# A minibinder for Wohlfahrtiimonas cytochrome c

The target is cytochrome c from Wohlfahrtiimonas.

Target sequence: MKKLALLAALSVATMSAGFAQDLEQAKKVRQSMFQVAAWEMGTLAGMAKGEIPFDAAKAEKAAKVMNAMAISLDEVFIPGSYAGSKVRSEINTKPELFQKDAANFVKESEAMITAASSEATLKAQLGKLGSTCKSCHDSFRAD

Starting binder sequence: DNEDENESLKDFAAALPDFAEKSKGKSLKEIGKGMAKLAGDDAKHLIAMLKNAPKLFPELSDDEMDELNALFLEAYRAQ

In silico complex, binder last:
């Protein structure tokens, strides 16, 4: 138990402490997650606009990626990792607003998994999901 | 449950150093395809790969990492 907890702590602490101690890597992971999010949003938006043929299975897969990212998002916003990034200092002074925006992103990306089953529901849910992205960006992303 | 998902993520993460070693000398396209094969149809594994990729490939520039992630995601979507 003590040995297992130490190994789990070392693994988690190495990865978590690596992200806490390797703030540049937290920044890189965050950027990679947002690259993927932009790509998945582009897919969903393309289907909604008719630029990409609607495909419920592909839309669901995109939504699942968005939701998995949303659930992990707060793990990559590590205090001290924001130098040279587009993250605004308000993230340090408004933690409750950040957590609310993050929770809304989780909620609406989860709802997109179900909404992806039809073009009509995808279009309606895309507006809600996009609003969560905008809300967080308005508060915490520099231009 | 959460314990089963945590064990699956631990097993996935444990495979990453060997994957990175075997990726030496491969193109970004081949690496991205390999990342997608390793992740399978599991969005949580995809996210875990993204979280680990900078540590696995520290030599890549930001532009190369962006390209790798795009190739990885493209391959992930195709399977």
């Amino acid at each position: 138990m003590k040995k297992l907890a130490l190994l789990a702590a070392l693994s988690v602490a190495t990865m978590s402490a690596g992200f806490a101690q390797d703030l540049e890597q937290a920044k890189k992971v965050r950027q990679s997650m947002f690259q993927v999010a932009a790509w998945e949003m582009g897919t969903l938006a393309g289907m909604a606009k008719g630029e990409i043929p609607f495909d419920a299975a592909k839309a669901e897969k995109a939504a699942k990626v968005m939701n998995a990212m949303a659930i992990s998002l707060d793990e990559v916003f590590i205090p001290g990792s924001y130098a040279g990034s587009k993250v605004r200092s308000e993230i340090n002074t408004k933690p409750e607003l950040f957590q609310k925006d993050a929770a809304n992103f989780v909620k609406e990306s989860e709802a997109m998994i179900t909404a992806a089953s039809s073009e009509a529901t995808l279009k309606a849910q895309l507006g809600k999901l996009g609003s969560t992205c905008k809300s967080c960006h308005d508060s915490f992303r520099a231009d | 449950d959460n314990e089963d998902e945590n064990e699956s993520l631990k097993d996935f993460a444990a495979a990453l150093p060997d994957f990175a070693e075997k990726s030496k000398g491969k193109s970004l396209k081949e690496i991205g395809k390999g990342m997608a094969k390793l992740a399978g149809d599991d969005a949580k594994h995809l996210i875990a790969m993204l979280k680990n990729a900078p540590k696995l490939f520290p030599e890549l520039s930001d532009d190369e990492m962006d390209e790798l992630n795009a190739l990885f995601l493209e391959a992930y979507r195709a399977q």

All structures and substitution effects described here come from computation, and none has been measured in an experiment.

## Helix 3 opposite target Ala68 and Met69

The starting design is the baseline for the first mutant, Ile47Tyr. Binder Ile47 lies in helix 3 and rests against target Ala68 and Met69. Predicted affinity falls sharply. The mutant cannot be placed reliably on the target, so its contacts are uncertain. A rigid phenol ring may simply not fit the space that isoleucine fills.

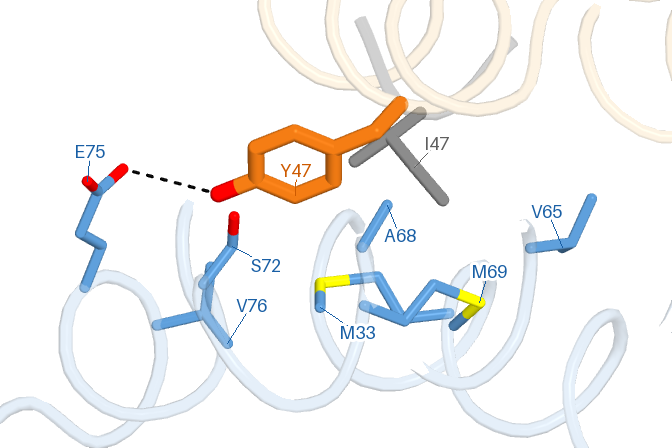
Ile47Tyr near target Met33, Ala68, Met69 and Ser72, with the old side chain gray, the new one orange and target residues blue. Throughout, dashed lines are the polar contacts of just the one model drawn; the discussion ignores those that don't recur across predictions.

Ile47Leu puts an isomer of isoleucine at the same contact with target Ala68 and Met69. The mutant is inferior by the score. Leucine touches target Met33, Ala68 and Ser72 but gives up Met69, and binder Asp66 stops packing against target Gln35. Since size and hydrophobicity hardly change, the position of the branch probably matters.

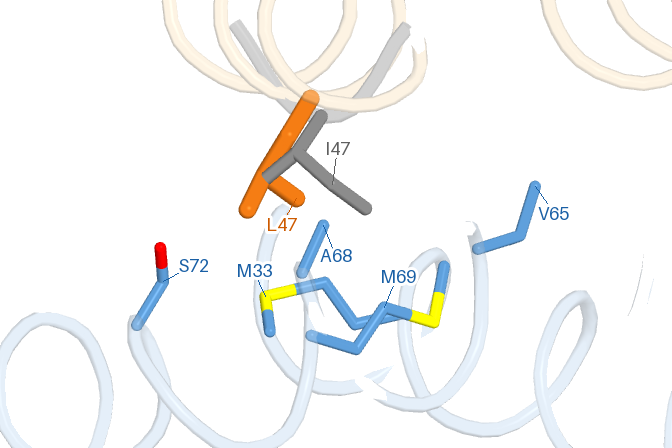
Ile47Leu among target Met33, Ala68, Met69 and Ser72.

Ile47Thr keeps the beta branch facing target Ala68 and Met69, in a smaller side chain with a hydroxyl. The modelled interface deteriorates. Threonine only grazes target Met33, Ala68, Met69 and Ser72, and packing is lost elsewhere at target Lys28, Gln35 and Glu40. Branching alone seems insufficient without enough nonpolar volume.

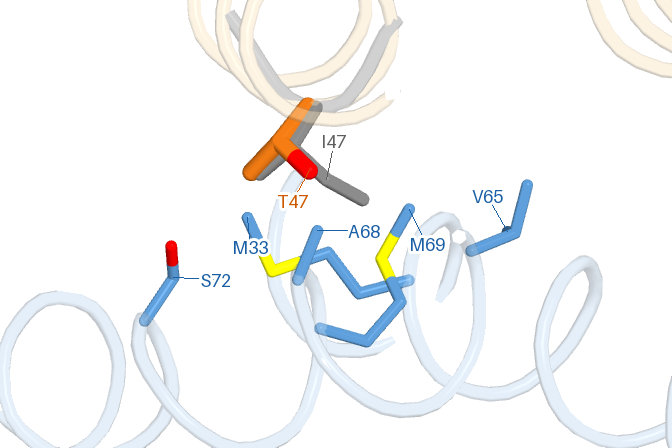
Ile47Thr beside target Met33, Ala68, Met69 and Ser72.

## The nonpolar faces of helices 3 and 4

Leu73Lys alters binder helix 4, where leucine lies against target Val36, Trp39 and Glu40. The substitution is predicted to destabilize the complex. Lysine still meets Val36 and Trp39 but forms no salt bridge with Glu40, and the bridge from binder Asp41 to target Lys61 is among the contacts lost elsewhere. The likely cost is an unpaired charge on a largely nonpolar patch.

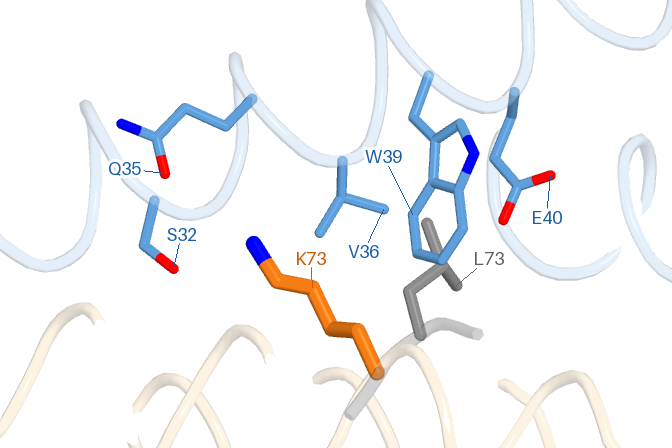
Leu73Lys opposite target Val36, Trp39 and Glu40.

Pro54Asp replaces a helix 3 proline that sits against target Lys28 and Val29. Predicted affinity falls. The binder shifts, leaving the aspartate in only faint contact with target Gln25. Binder Leu50 leaves target Val36, and binder Asn69 loses its hydrogen bond to target Ser32. The compact, nonpolar proline ring probably seats this part of the helix better than a carboxylate, which prefers water.

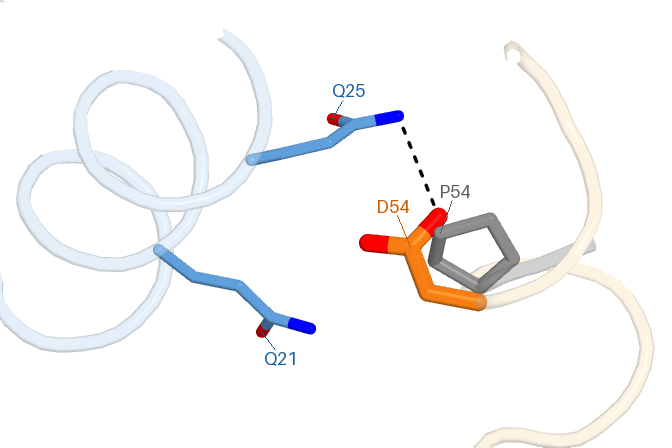
Pro54Asp near target Gln21 and Gln25, with the old binder superimposed on the new pose.

Ile47His brings an imidazole to the helix 3 position that contacts target Ala68 and Met69. The mutant is far inferior by the score, and no dependable binding arrangement emerges. Histidine is both flat and polar, so it plausibly matches this site in neither shape nor chemistry.

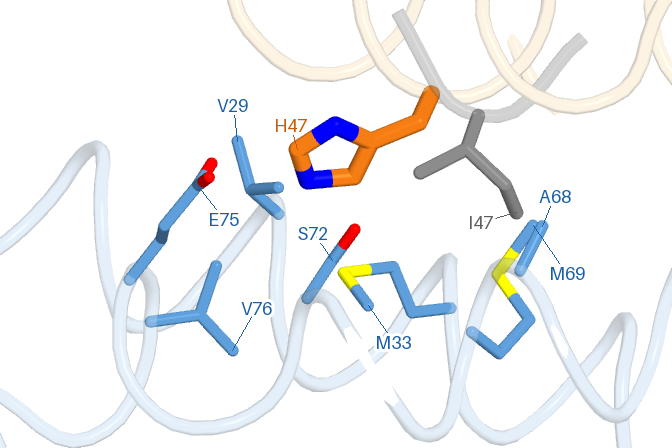
Ile47His with target Met33, Ala68, Met69, Ser72 and Glu75.

Ala43Phe greatly enlarges a helix 3 residue whose methyl group touches target Lys64 and Val65. The modelled interface deteriorates. The ring reaches target Met33, Val65, Ala68 and Met69, but the binder moves: its Leu46 comes off Val65, and its Ile47 comes off Ala68 and Met69. Phenylalanine appears to take over surface that its neighbors already cover, and added contacts from binder Leu50 and Leu73 do not compensate.

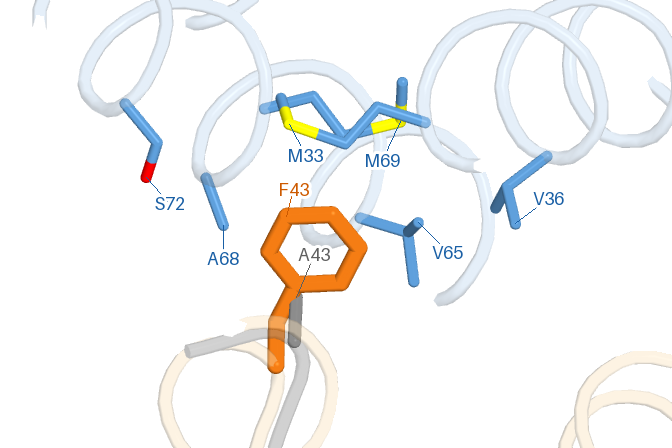
Ala43Phe among target Met33, Val65, Ala68 and Met69, with the old binder overlaid on the new pose.

Leu46Pro changes the helix 3 leucine that leans on target Val65. It is predicted to destabilize the complex. Proline scarcely reaches Val65, and binder Ala43 also loses contact with that valine. Proline is shorter and lacks the backbone amide hydrogen used in helical hydrogen bonds, so lost packing and local strain may both contribute.

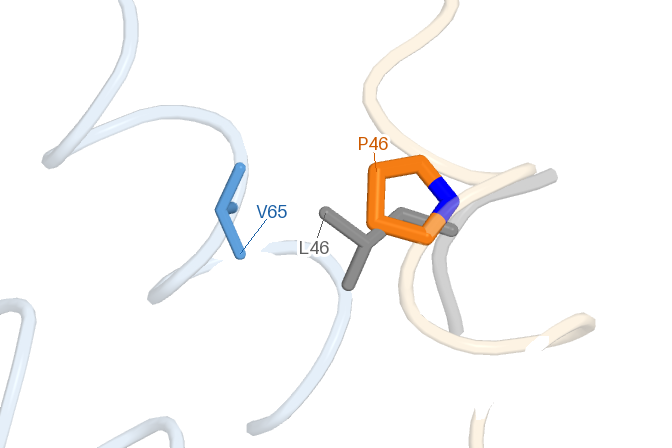
Leu46Pro facing target Val65.

Ala43Asp puts a negative charge where the binder's alanine meets target Lys64 and Val65. Predicted affinity falls. Aspartate trades that packing for a salt bridge with target Lys61, while the backbone hydrogen bond between binder Tyr76 and Lys61 disappears. Taken with the phenylalanine mutant, this suggests that position 43 suits a small side chain that does not compete with other binder residues.

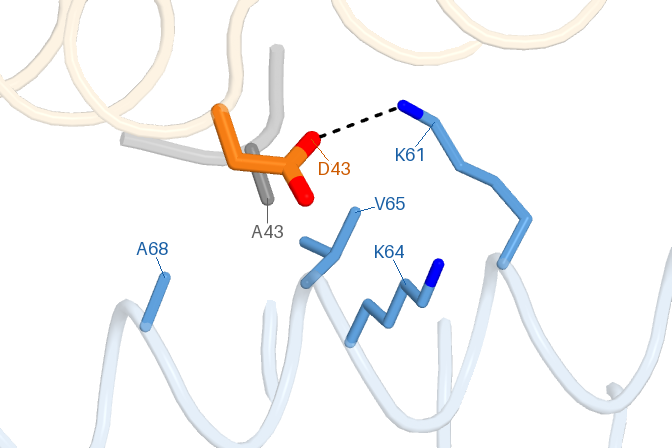
Ala43Asp beside target Lys61, Lys64, Val65 and Ala68.

Ile47Phe places a purely hydrocarbon ring at the binder's contact with target Ala68 and Met69. The modelled interface deteriorates severely, and the binder's placement becomes uncertain. Phenylalanine has no polar group, so polarity alone cannot explain the poor showing of rings here. All the variants at position 47 are consistent with a site that selects for isoleucine's size and shape.

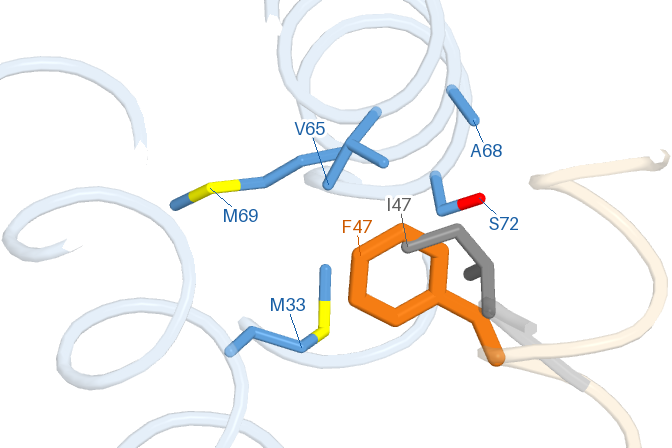
Ile47Phe with target Met33, Val65, Ala68, Met69 and Ser72.

## The loop before helix 3 and the polar contacts

Asp42Asn removes a charge from a binder loop residue that has no persistent contact with the target. Predicted affinity rises, and the substitution enters the baseline. Asparagine makes no lasting contact either, while binder Asp66 and Leu73 stop packing against target Gln35 and Glu40, respectively. The contacts do not explain the gain.

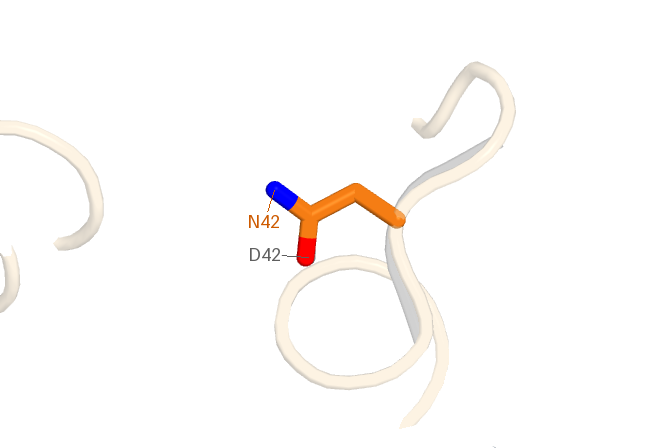
Asp42Asn, with no target residue near enough to be drawn.

Asp66Pro alters a helix 4 residue linked to target Gln35 by a backbone hydrogen bond. It is predicted to stabilize the complex and is carried forward with Asp42Asn. The hydrogen bond persists, and binder Arg77 gains packing against target Trp39. Proline may help by restricting the backbone to a suitable conformation. Unlike at position 46, it displaces no side-chain packing in the baseline.

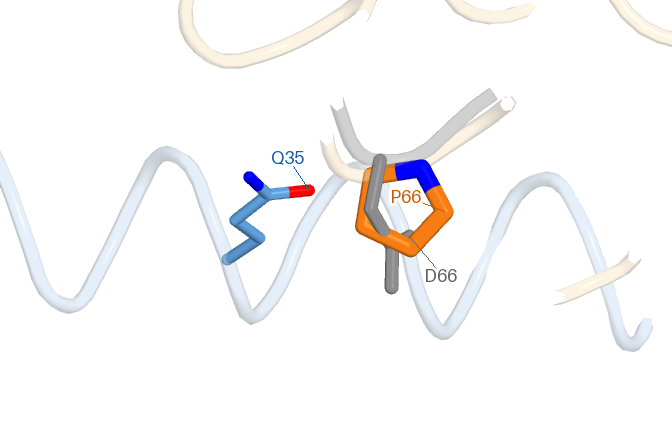
Asp66Pro next to target Gln35.

Lys51Tyr replaces a helix 3 lysine that, in this baseline, lies along target Val29 and Met33 and forms a salt bridge with target Glu75. The mutant is inferior by the score. The binder repositions, with tyrosine touching target Val29 and Val76 and making a backbone hydrogen bond to target Gln25. The bridge to Glu75 is gone, although binder Lys55 gains one to target Asp22. Lysine probably suits position 51 because it offers both a nonpolar stem and a charged tip.

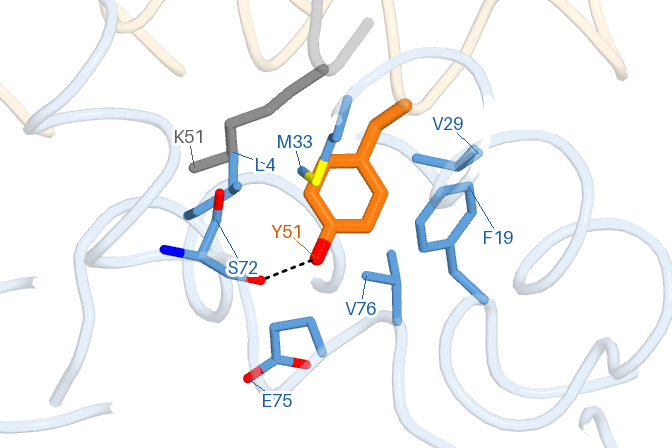
Lys51Tyr among target Val29, Met33, Glu75 and Val76.

Asn69Phe substitutes a ring for a helix 4 amide that hydrogen bonds to target Ser32 and Gln35. Predicted affinity falls steeply. Phenylalanine rests on Ser32 without those bonds, and the backbone bond between binder Pro66 and Gln35 also breaks. The likely penalty is leaving polar target groups without partners, which a new salt bridge from binder Asp62 to target Lys28 does not offset.

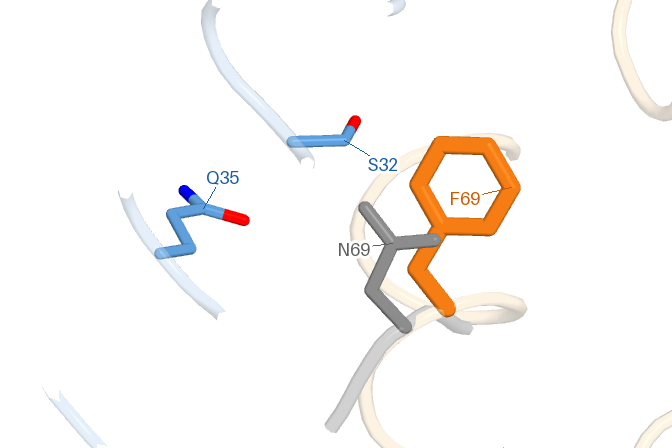
Asn69Phe opposite target Ser32 and Gln35.

## Helix 4 opposite target Trp39 and Glu40

Arg77His shortens a helix 4 side chain. The arginine forms a salt bridge with target Glu40, hydrogen bonds to target Thr43 and the backbone of target Trp39, and also lies against that tryptophan. The modelled interface improves, and the substitution joins the baseline. Histidine hydrogen bonds to Glu40 and nestles against both Glu40 and target Lys61. Binder Glu74 replaces binder Ala70 against Trp39, and binder Asn69 adds packing with target Gln35. A compact polar ring may let the helix settle more favorably, outweighing the lost salt bridge.

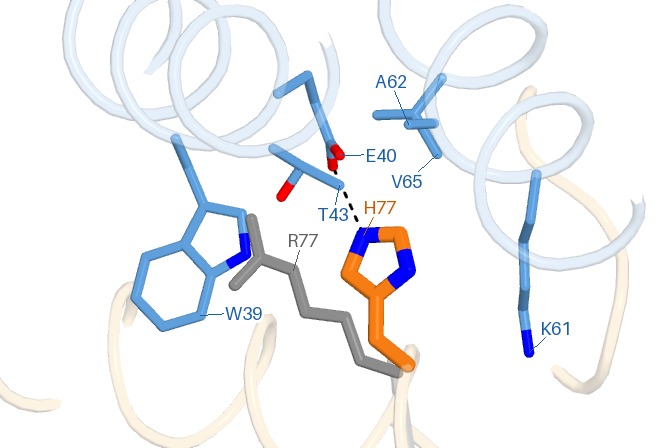
Arg77His near target Trp39, Glu40, Thr43 and Lys61.

Leu73Ile moves the branch point of the binder leucine, which now contacts target Val36 and Trp39. Predicted affinity is essentially unchanged, and the baseline keeps leucine. Isoleucine touches the same residues, suggesting that this patch is less selective about aliphatic shape than the site around binder Ile47.

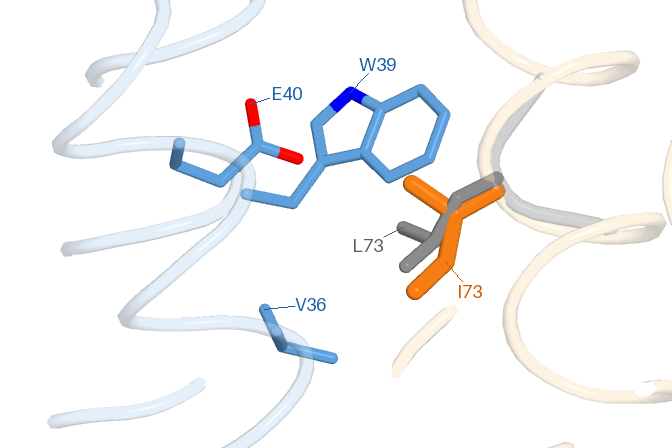
Leu73Ile beside target Val36, Trp39 and Glu40.

## The interface as a whole

The best design overall is Asp42Asn+Asp66Pro+Arg77His. It is far superior to the starting design by the score, and its interface is predicted with confidence.

Final binder sequence: DNEDENESLKDFAAALPDFAEKSKGKSLKEIGKGMAKLAGDNAKHLIAMLKNAPKLFPELSDDEMPELNALFLEAYHAQ

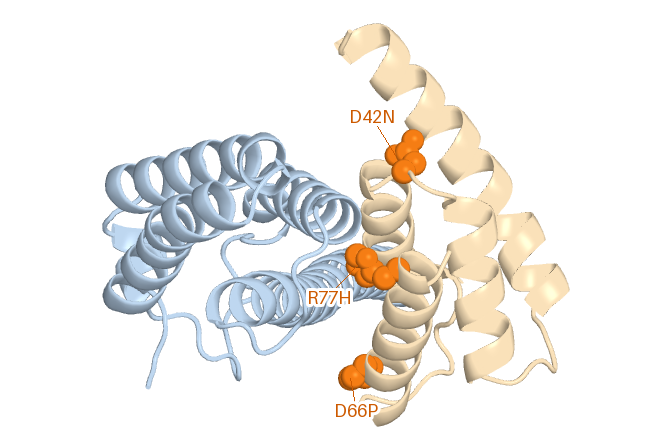
The final complex, with the target pale blue, the binder pale orange and the side chains that differ from the start as orange spheres.

The predictions favor a binder that lays closely fitted nonpolar side chains from helices 3 and 4 across the target's helices. Position 47 calls for isoleucine against target Ala68 and Met69. Nearby, a small alanine at 43 and a leucine at 46 cover target Val65, while proline at 54 meets target Lys28 and Val29. Position 73 accepts leucine or isoleucine against target Val36 and Trp39.

Among the polar contacts, the predictions favor lysine at binder position 51 for target Glu75, asparagine at 69 for target Ser32 and Gln35, and histidine over arginine at 77 for target Glu40. They also prefer proline at 66 and asparagine at 42 to the original aspartates, for less certain reasons.

The changes they disfavor most are aromatic rings at binder position 47 and phenylalanine at 69. They also argue against leucine or threonine at 47, bulk at 43, proline at 46, tyrosine at 51, and the charges tried at nonpolar positions: aspartate at 43 or 54 and lysine at 73.